# Designing a minibinder against the transcriptional regulator NsrR

The binder covers a largely helical surface of NsrR, an Rrf2-like helix-turn-helix transcriptional regulator. Leucine, valine and phenylalanine side chains from the target's C-terminal region form much of this patch, and polar and charged residues near both ends of the chain line its edges.

Target sequence: MKITQFTDFSIRLLIYLSRHRDRVVTVREVAEYYDISAEHLKKIVRSLADLGHVQTVRGKHGGLRLGREPRDIALGHLFRQQENLALLPCHEPCDTCPIVECKLRSLVDNALMAFLAVFDGKTLADVI

Starting binder, 83 residues: SLSEEAIRLVRMFLRMAIRLAEKQGNEELRREFEETREFFEKAVNGETDNPNTTPEEDMEDAIRDLARLARALAKWLEEKANQ

Predicted complex (target, then binder):
């Protein structure tokens, strides 16, 4: 699973849980709603549970619920944790990379910093 | 050209910025982000409507616009929060 896909699905899961706070939600239900692999979603759930954003409930009536209030889930922090910004370097070997592609990577890094600043101080509550 | 992962990252941030602008009530910035997203996608697909630029130059311009729009959105959100 690629890092950007992981973050995208993490946010979709959190939004879904924030809209269904009155009950425990199953992995199957979310996987079907977003048309994503239940296997991938289970990995996302594990990661978010380790961070405290999702709470897992065991048993035949078990599943998932939001582990924090939406206002307590910082989006900027989540992006930085999930994206591992060290994985944004050019994936092409430097000996095959034209100078223009290195310029594009620098521009993307600058844009990334600007986007992260937008979400600093924003929470899940701001996008639900 | 940008790596596939970098392109996906730009797409994700664009989606989130558009959603944030919409939910916070800035229709002008939402529209500007969407127009820039469309321009970025054309460049990613190797297309250009401008006879004087390459798709790679268009991609550079799109990314600069995204950074500018992100800064504008951040400033607007800061001003809104101080009201």
């Amino acid at each position: 699973m690629k890092i950007t896909q992981f973050t995208d699905f993490s946010i979709r899961l959190l939004i879904y849980l924030s809209r269904h706070r009155d009950r425990v939600v199953t992995v199957r239900e979310v996987a079907e709603y977003y048309d994503i692999s239940a296997e991938h979603l289970k990995k996302i759930v594990r990661s978010l549970a380790d961070l405290g954003h999702v709470q897992t409930v065991r048993g035949k009536h078990g599943g998932l619920r939001l582990g924090r209030e939406p206002r307590d889930i910082a989006l900027g922090h989540l992006f930085r944790q999930q994206e591992n910004l060290a994985l944004l370097p050019c994936h092409e070997p430097c000996d095959t990379c034209p100078i223009v592609e290195c310029k594009l990577r620098s521009l993307v890094d600058n844009a990334l910093m600007a986007f992260l600043a937008v979400f600093d101080g924003k929470t899940l509550a701001d996008v639900i | 050209s940008l790596s596939e992962e970098a392109i996906r990252l730009v797409r994700m941030f664009l989606r989130m910025a558009i959603r944030l602008a919409e939910k916070q009530g800035n229709e002008e910035l939402r529209r500007e982000f969407e127009e820039t997203r469309e321009f970025f996608e054309k460049a990613v697909n190797g297309e250009t409507d401008n006879p004087n630029t390459t798709p790679e130059e268009d991609m550079e311009d799109a990314i600069r616009d995204l950074a500018r729009l992100a800064r504008a959105l951040a400033k607007w959100l800061e001003e809104k929060a101080n009201q």

All structures and binding outcomes described here come from computational prediction rather than measurement. The binder meets the target through helices 1 and 3. Each step makes one or two changes to the incumbent, the best binder so far, and is judged against it.

## Step 1: F13->Y and F33->R

Together, F13->Y and F33->R are predicted to be severely damaging. Binder F13, in helix 1, rests against target L112 and F115, whereas F33, in helix 2, has no lasting target contact. The variant cannot be placed reliably, so its contacts are unknown. A buried hydroxyl or a fold disturbed by arginine could be responsible. The starting design remains the incumbent.

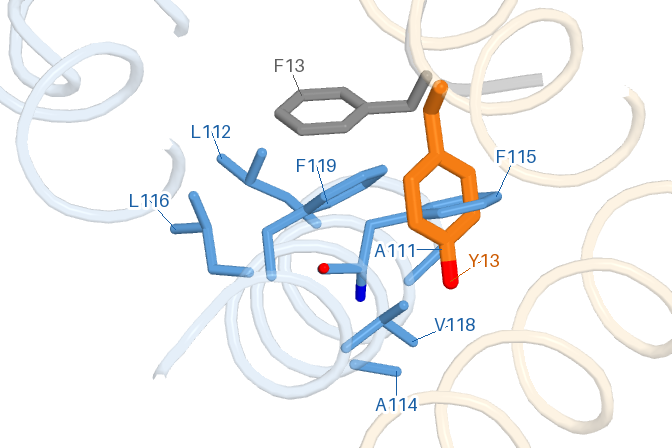
F13->Y laid onto the earlier pose, with the old side chain gray, the new one orange and target residues, including L112 and F115, blue. In every panel, a dashed line is a polar contact in that particular model; the text goes by what most predictions agree on, which may be fewer bonds.

## Step 2: F13->M and E56->W

With F13->M and E56->W, predicted affinity rises sharply. Methionine retains target L112 and F115 and adds A111. In helix 3, tryptophan spans target V100 and L104, where glutamate reached only L104. A flexible side chain may fit the first site better, and a nonpolar one may suit the second, although this step cannot divide the credit. Both changes are carried forward.

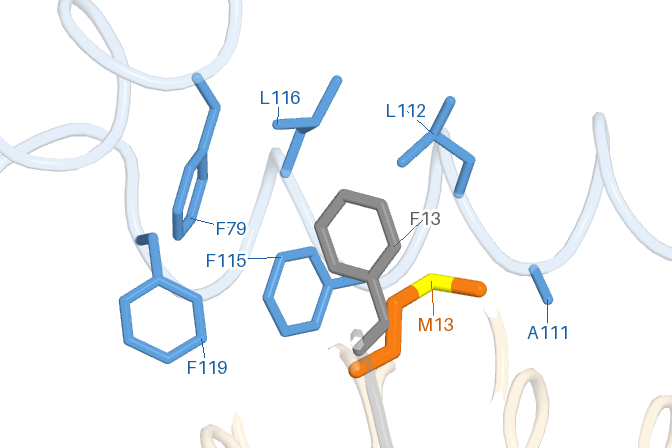
F13->M beside target A111, L112 and F115.

## Step 3: W56->L

W56->L is predicted to be neutral. Leucine keeps the contact with target V100 and gives up L104, suggesting that a smaller hydrophobic side chain is enough here. The incumbent retains W56.

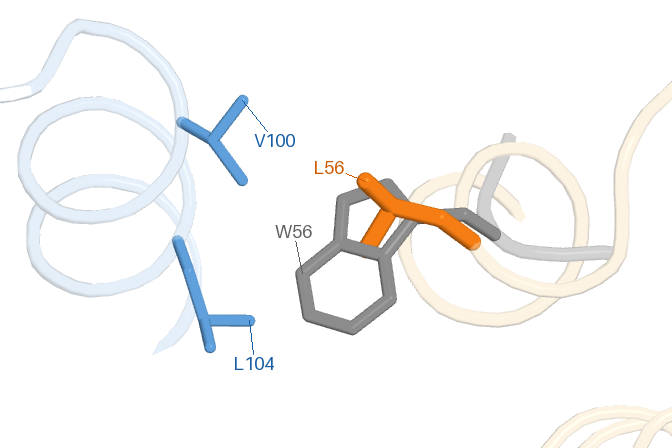
W56->L beside target V100 and L104.

## Step 4: R19->D and W56->D

The modelled interaction gets weaker with R19->D and W56->D. Binder R19, in helix 1, lies against target I15 and V127 and hydrogen bonds to the V127 backbone, despite the nearby positive charge of the target's own R19. The short aspartate holds none of these contacts. Binder D56 still meets target V100 but brings charge to a nonpolar patch. Either change could be costly, and neither is kept.

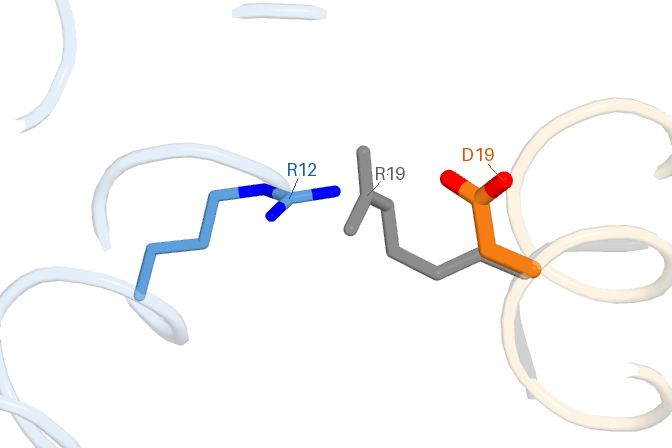
R19->D near target R12, with the old binder laid onto the new pose.

## Step 5: L9->V and A74->W

L9->V with A74->W is predicted to be tolerated, without a gain. In helix 1, valine preserves leucine's contacts with target T4 and V108 but no longer reaches L112. In helix 3, tryptophan adds target A117 to the existing V118 contact. The effects may both be small, or they may cancel. The incumbent stands.

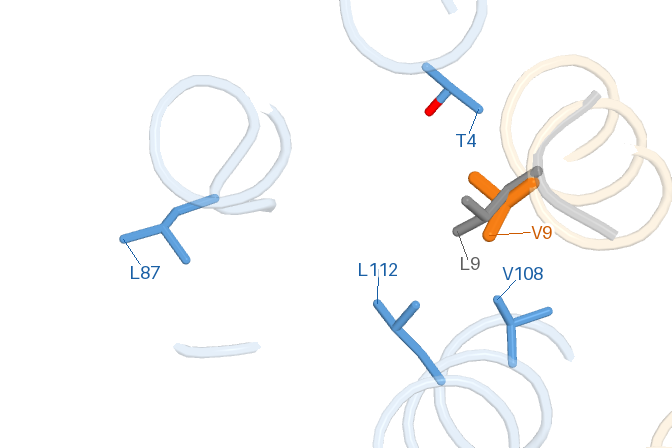
L9->V among target T4, V108 and L112.

## Step 6: L20->I and W56->D

Predicted affinity falls after L20->I and W56->D. Binder L20, in helix 1, touches target F119, D126 and V127, while isoleucine meets V118 and F119. Binder R19 also loses its backbone hydrogen bond, and D56 only grazes target V100 and L104. Looser packing at either site could explain the result, and both changes are dropped.

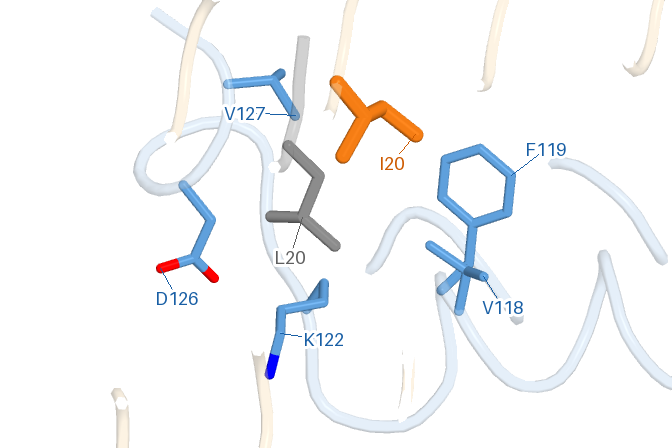
L20->I with target V118, F119, D126 and V127.

## Step 7: M12->R and E60->K

M12->R plus E60->K is predicted to be strongly deleterious. In helix 1, arginine trades methionine's contacts with target D8 and F115 for target T4 and a salt bridge to E83. In helix 3, lysine keeps target L107 but forfeits glutamate's salt bridge to target K103. The new ion pair apparently cannot make up for what is lost, and the incumbent is unchanged.

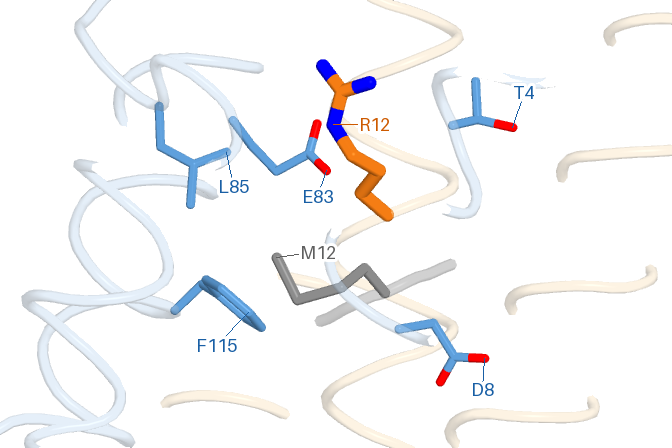
M12->R among target T4, D8, E83 and F115.

## Step 8: L9->F and R19->Q

Introducing L9->F and R19->Q decreases predicted affinity. Phenylalanine has the same target partners as leucine (T4, V108 and L112). Glutamine only brushes target I15 and V127 and lacks arginine's backbone hydrogen bond. That is the more visible loss, but crowding by the aromatic ring may also contribute. Neither change is retained.

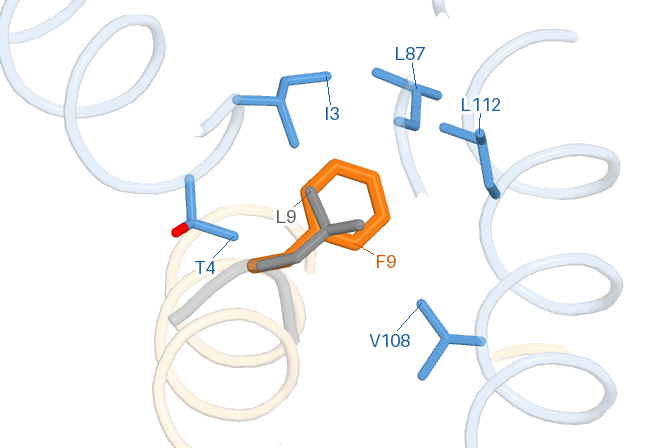
L9->F beside target T4, V108 and L112.

## Step 9: M13->F and L20->F

M13->F and L20->F make the modelled interaction much weaker. Binder F13 touches the same residues as methionine, and F20 exchanges target D126 for V118. Between them, binder M16 loses target F119 and V127. Rigid rings may hinder the seating of helix 1, a reading consistent with step 2. The incumbent keeps M13 and L20.

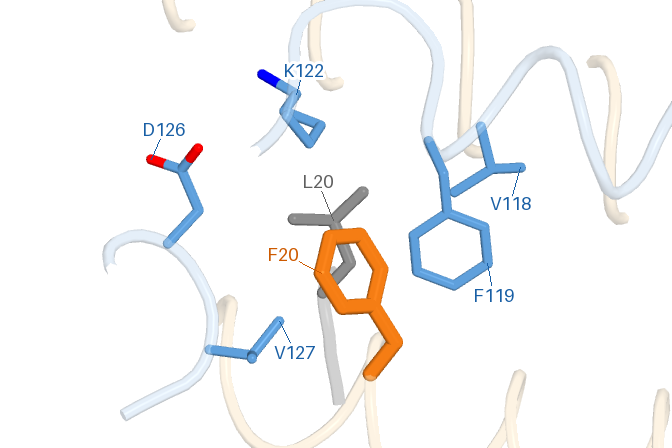
L20->F with target V118, F119 and V127.

## Step 10: R15->E

R15->E is predicted to be beneficial. Binder R15, in helix 1, forms a salt bridge with target D8 but also sits near the positive target R12. Glutamate makes no persistent contact, while binder R8 gains target Q5 and binder M12 gains target T7. Relief of charge repulsion plausibly outweighs the lost bridge, so an ion pair is best judged together with its surroundings. E15 joins the incumbent.

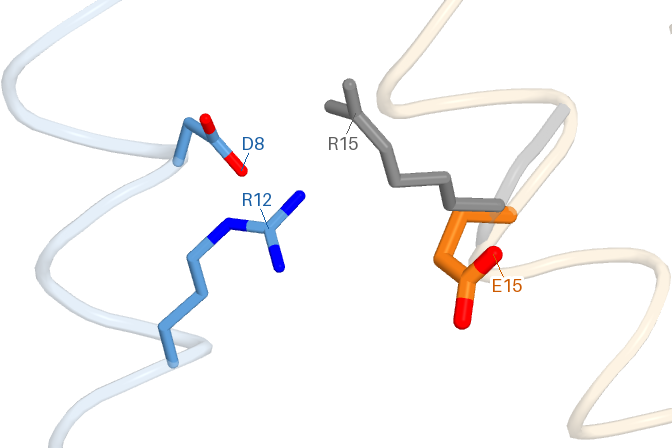
R15->E near target D8 and R12.

## Step 11: L9->I

Predicted affinity falls steeply with L9->I. Isoleucine keeps target V108 but exchanges T4 and L112 for L87. The binder shifts on the target, separating binder M12 from target T7 and binder M16 from target F119. Branching near the backbone is not a sufficient explanation, since valine shares it and was tolerated alongside A74->W. The exact shape seems to matter, and L9 stays.

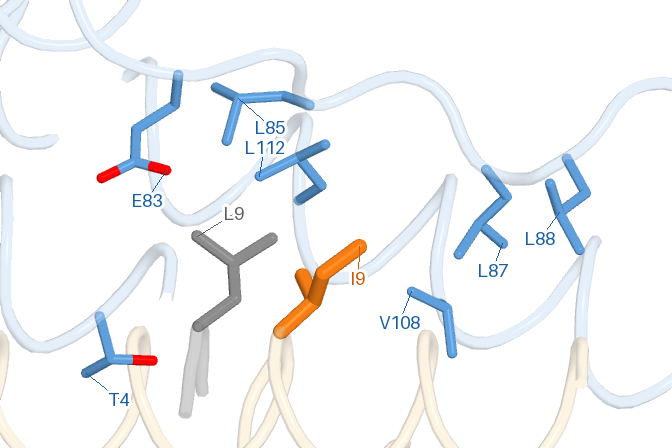
L9->I among target T4, L87, V108 and L112.

## Step 12: E5->W and L20->V

The combination of E5->W and L20->V is predicted to be highly damaging. Early in helix 1, glutamate contacts target K2, whereas tryptophan reaches L87 and V108. Valine retains target F119 but loses K122 and D126, and binder R19 lets go of target V127. Both ends of the helix are thus altered, and either could bear the cost. The pair is discarded.

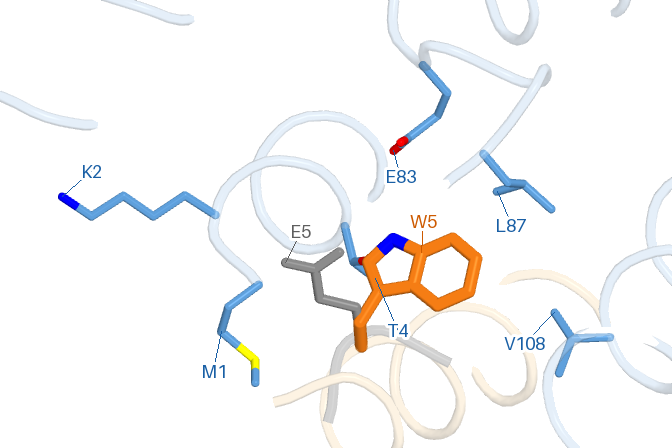
E5->W with target K2, L87 and V108.

## Step 13: A17->S and Q24->E

Predicted affinity increases with A17->S and Q24->E, both in helix 1. Serine, like alanine, only skims target F115 and F119. Glutamine had little contact with target D126, and glutamate places a like charge near it. Elsewhere, binder R8 gains a salt bridge to target D8, but the local contacts do not explain the improvement. Both changes enter the incumbent.

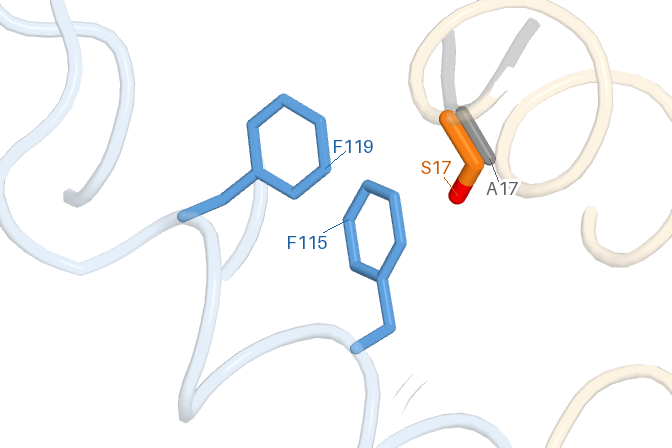
A17->S beside target F115 and F119.

## Step 14: E5->W

On its own, E5->W is predicted to be deleterious. Binder E5 now touches target K2 and T4 and hydrogen bonds to T4. Tryptophan also bonds to T4, but swaps target K2 for V108. An acidic side chain may simply suit this polar, lysine-bearing edge better than a bulky ring. E5 is retained.

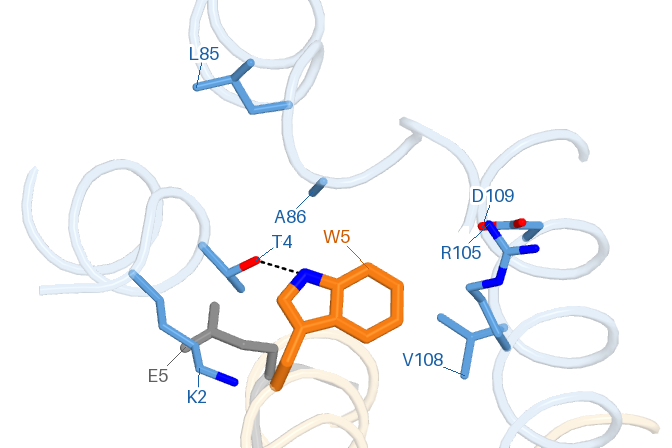
E5->W near target K2, T4 and V108.

## Step 15: W56->F

W56->F leaves predicted affinity essentially unchanged. Phenylalanine covers target V100 and L104, just as tryptophan does. Together with step 3, this suggests that nonpolar character matters more here than size. The incumbent remains as it is.

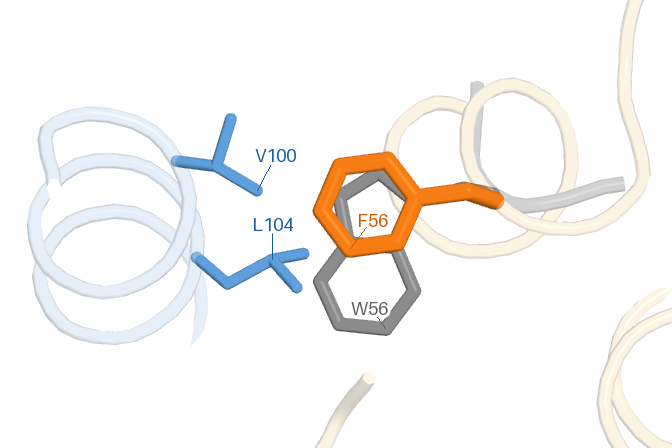
W56->F against target V100 and L104.

## Step 16: R19->M and A70->G

With R19->M and A70->G, the modelled interaction weakens. Methionine preserves contact with target I15, but loses V127 and cannot donate arginine's hydrogen bond. In helix 3, glycine removes the methyl group that met target A114 and may also make the helix less stable. Either loss could matter, and neither change goes forward.

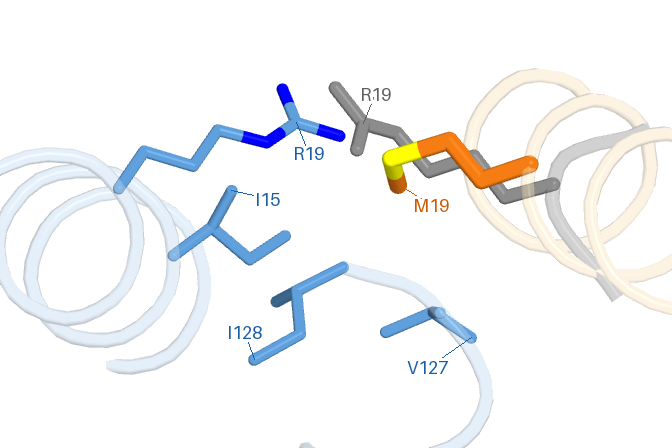
R19->M with the target's I15, R19, V127 and I128.

## Step 17: M12->F and L20->I

Predicted affinity decreases with M12->F and L20->I. Where methionine touches target T7 and F79, phenylalanine reaches I3, I11, F79, F115 and F119, but binder M16 loses target I11. Isoleucine keeps target K122 while trading F119 and D126 for V118 and V127. The ring's wider reach may come at a neighbour's expense, or isoleucine may fit poorly. Both changes are set aside.

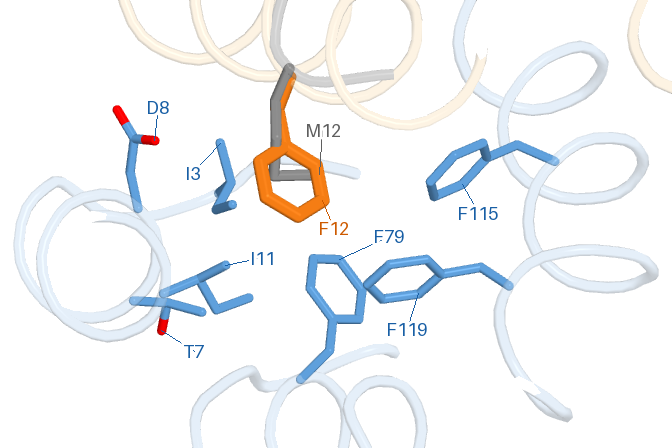
M12->F among target I3, I11, F79, F115 and F119.

## The final design and what the target favors

The best design is the incumbent from step 13, which carries F13->M, R15->E, A17->S, Q24->E and E56->W. Its interface is modelled with confidence, and its predicted affinity is far above that of the start.

Final binder: SLSEEAIRLVRMMLEMSIRLAEKEGNEELRREFEETREFFEKAVNGETDNPNTTPWEDMEDAIRDLARLARALAKWLEEKANQ

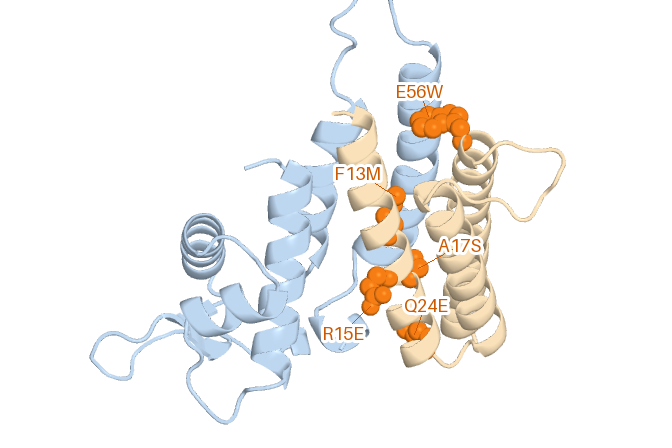
The final complex, with the target pale blue, the binder pale orange and side chains that differ from the start as orange spheres.

The predictions favor a stripe of leucines and methionines on binder helix 1. L9, M12, M13, M16 and L20 cover a nonpolar surface that includes target I11, F79, V108, L112, F115 and F119. Isoleucine at binder position 9 is strongly disfavored. Variants with aromatic rings in this stripe, arginine at 12, or isoleucine or valine at 20 also fare worse, although each of those changes has a companion.

On binder helix 3, I63, A67, A70 and L73 extend the nonpolar contact from target L107 to V118. Binder position 56 does about equally well with tryptophan, phenylalanine or leucine, while both variants with aspartate there fare worse.

At the rim, the predictions favor glutamate over tryptophan at binder position 5, and glutamate over arginine at 15, near target R12. They also favor binder S17 and E24 as a pair, for unclear reasons, and designs that keep an arginine at 19 within hydrogen bonding reach of the target's V127 backbone.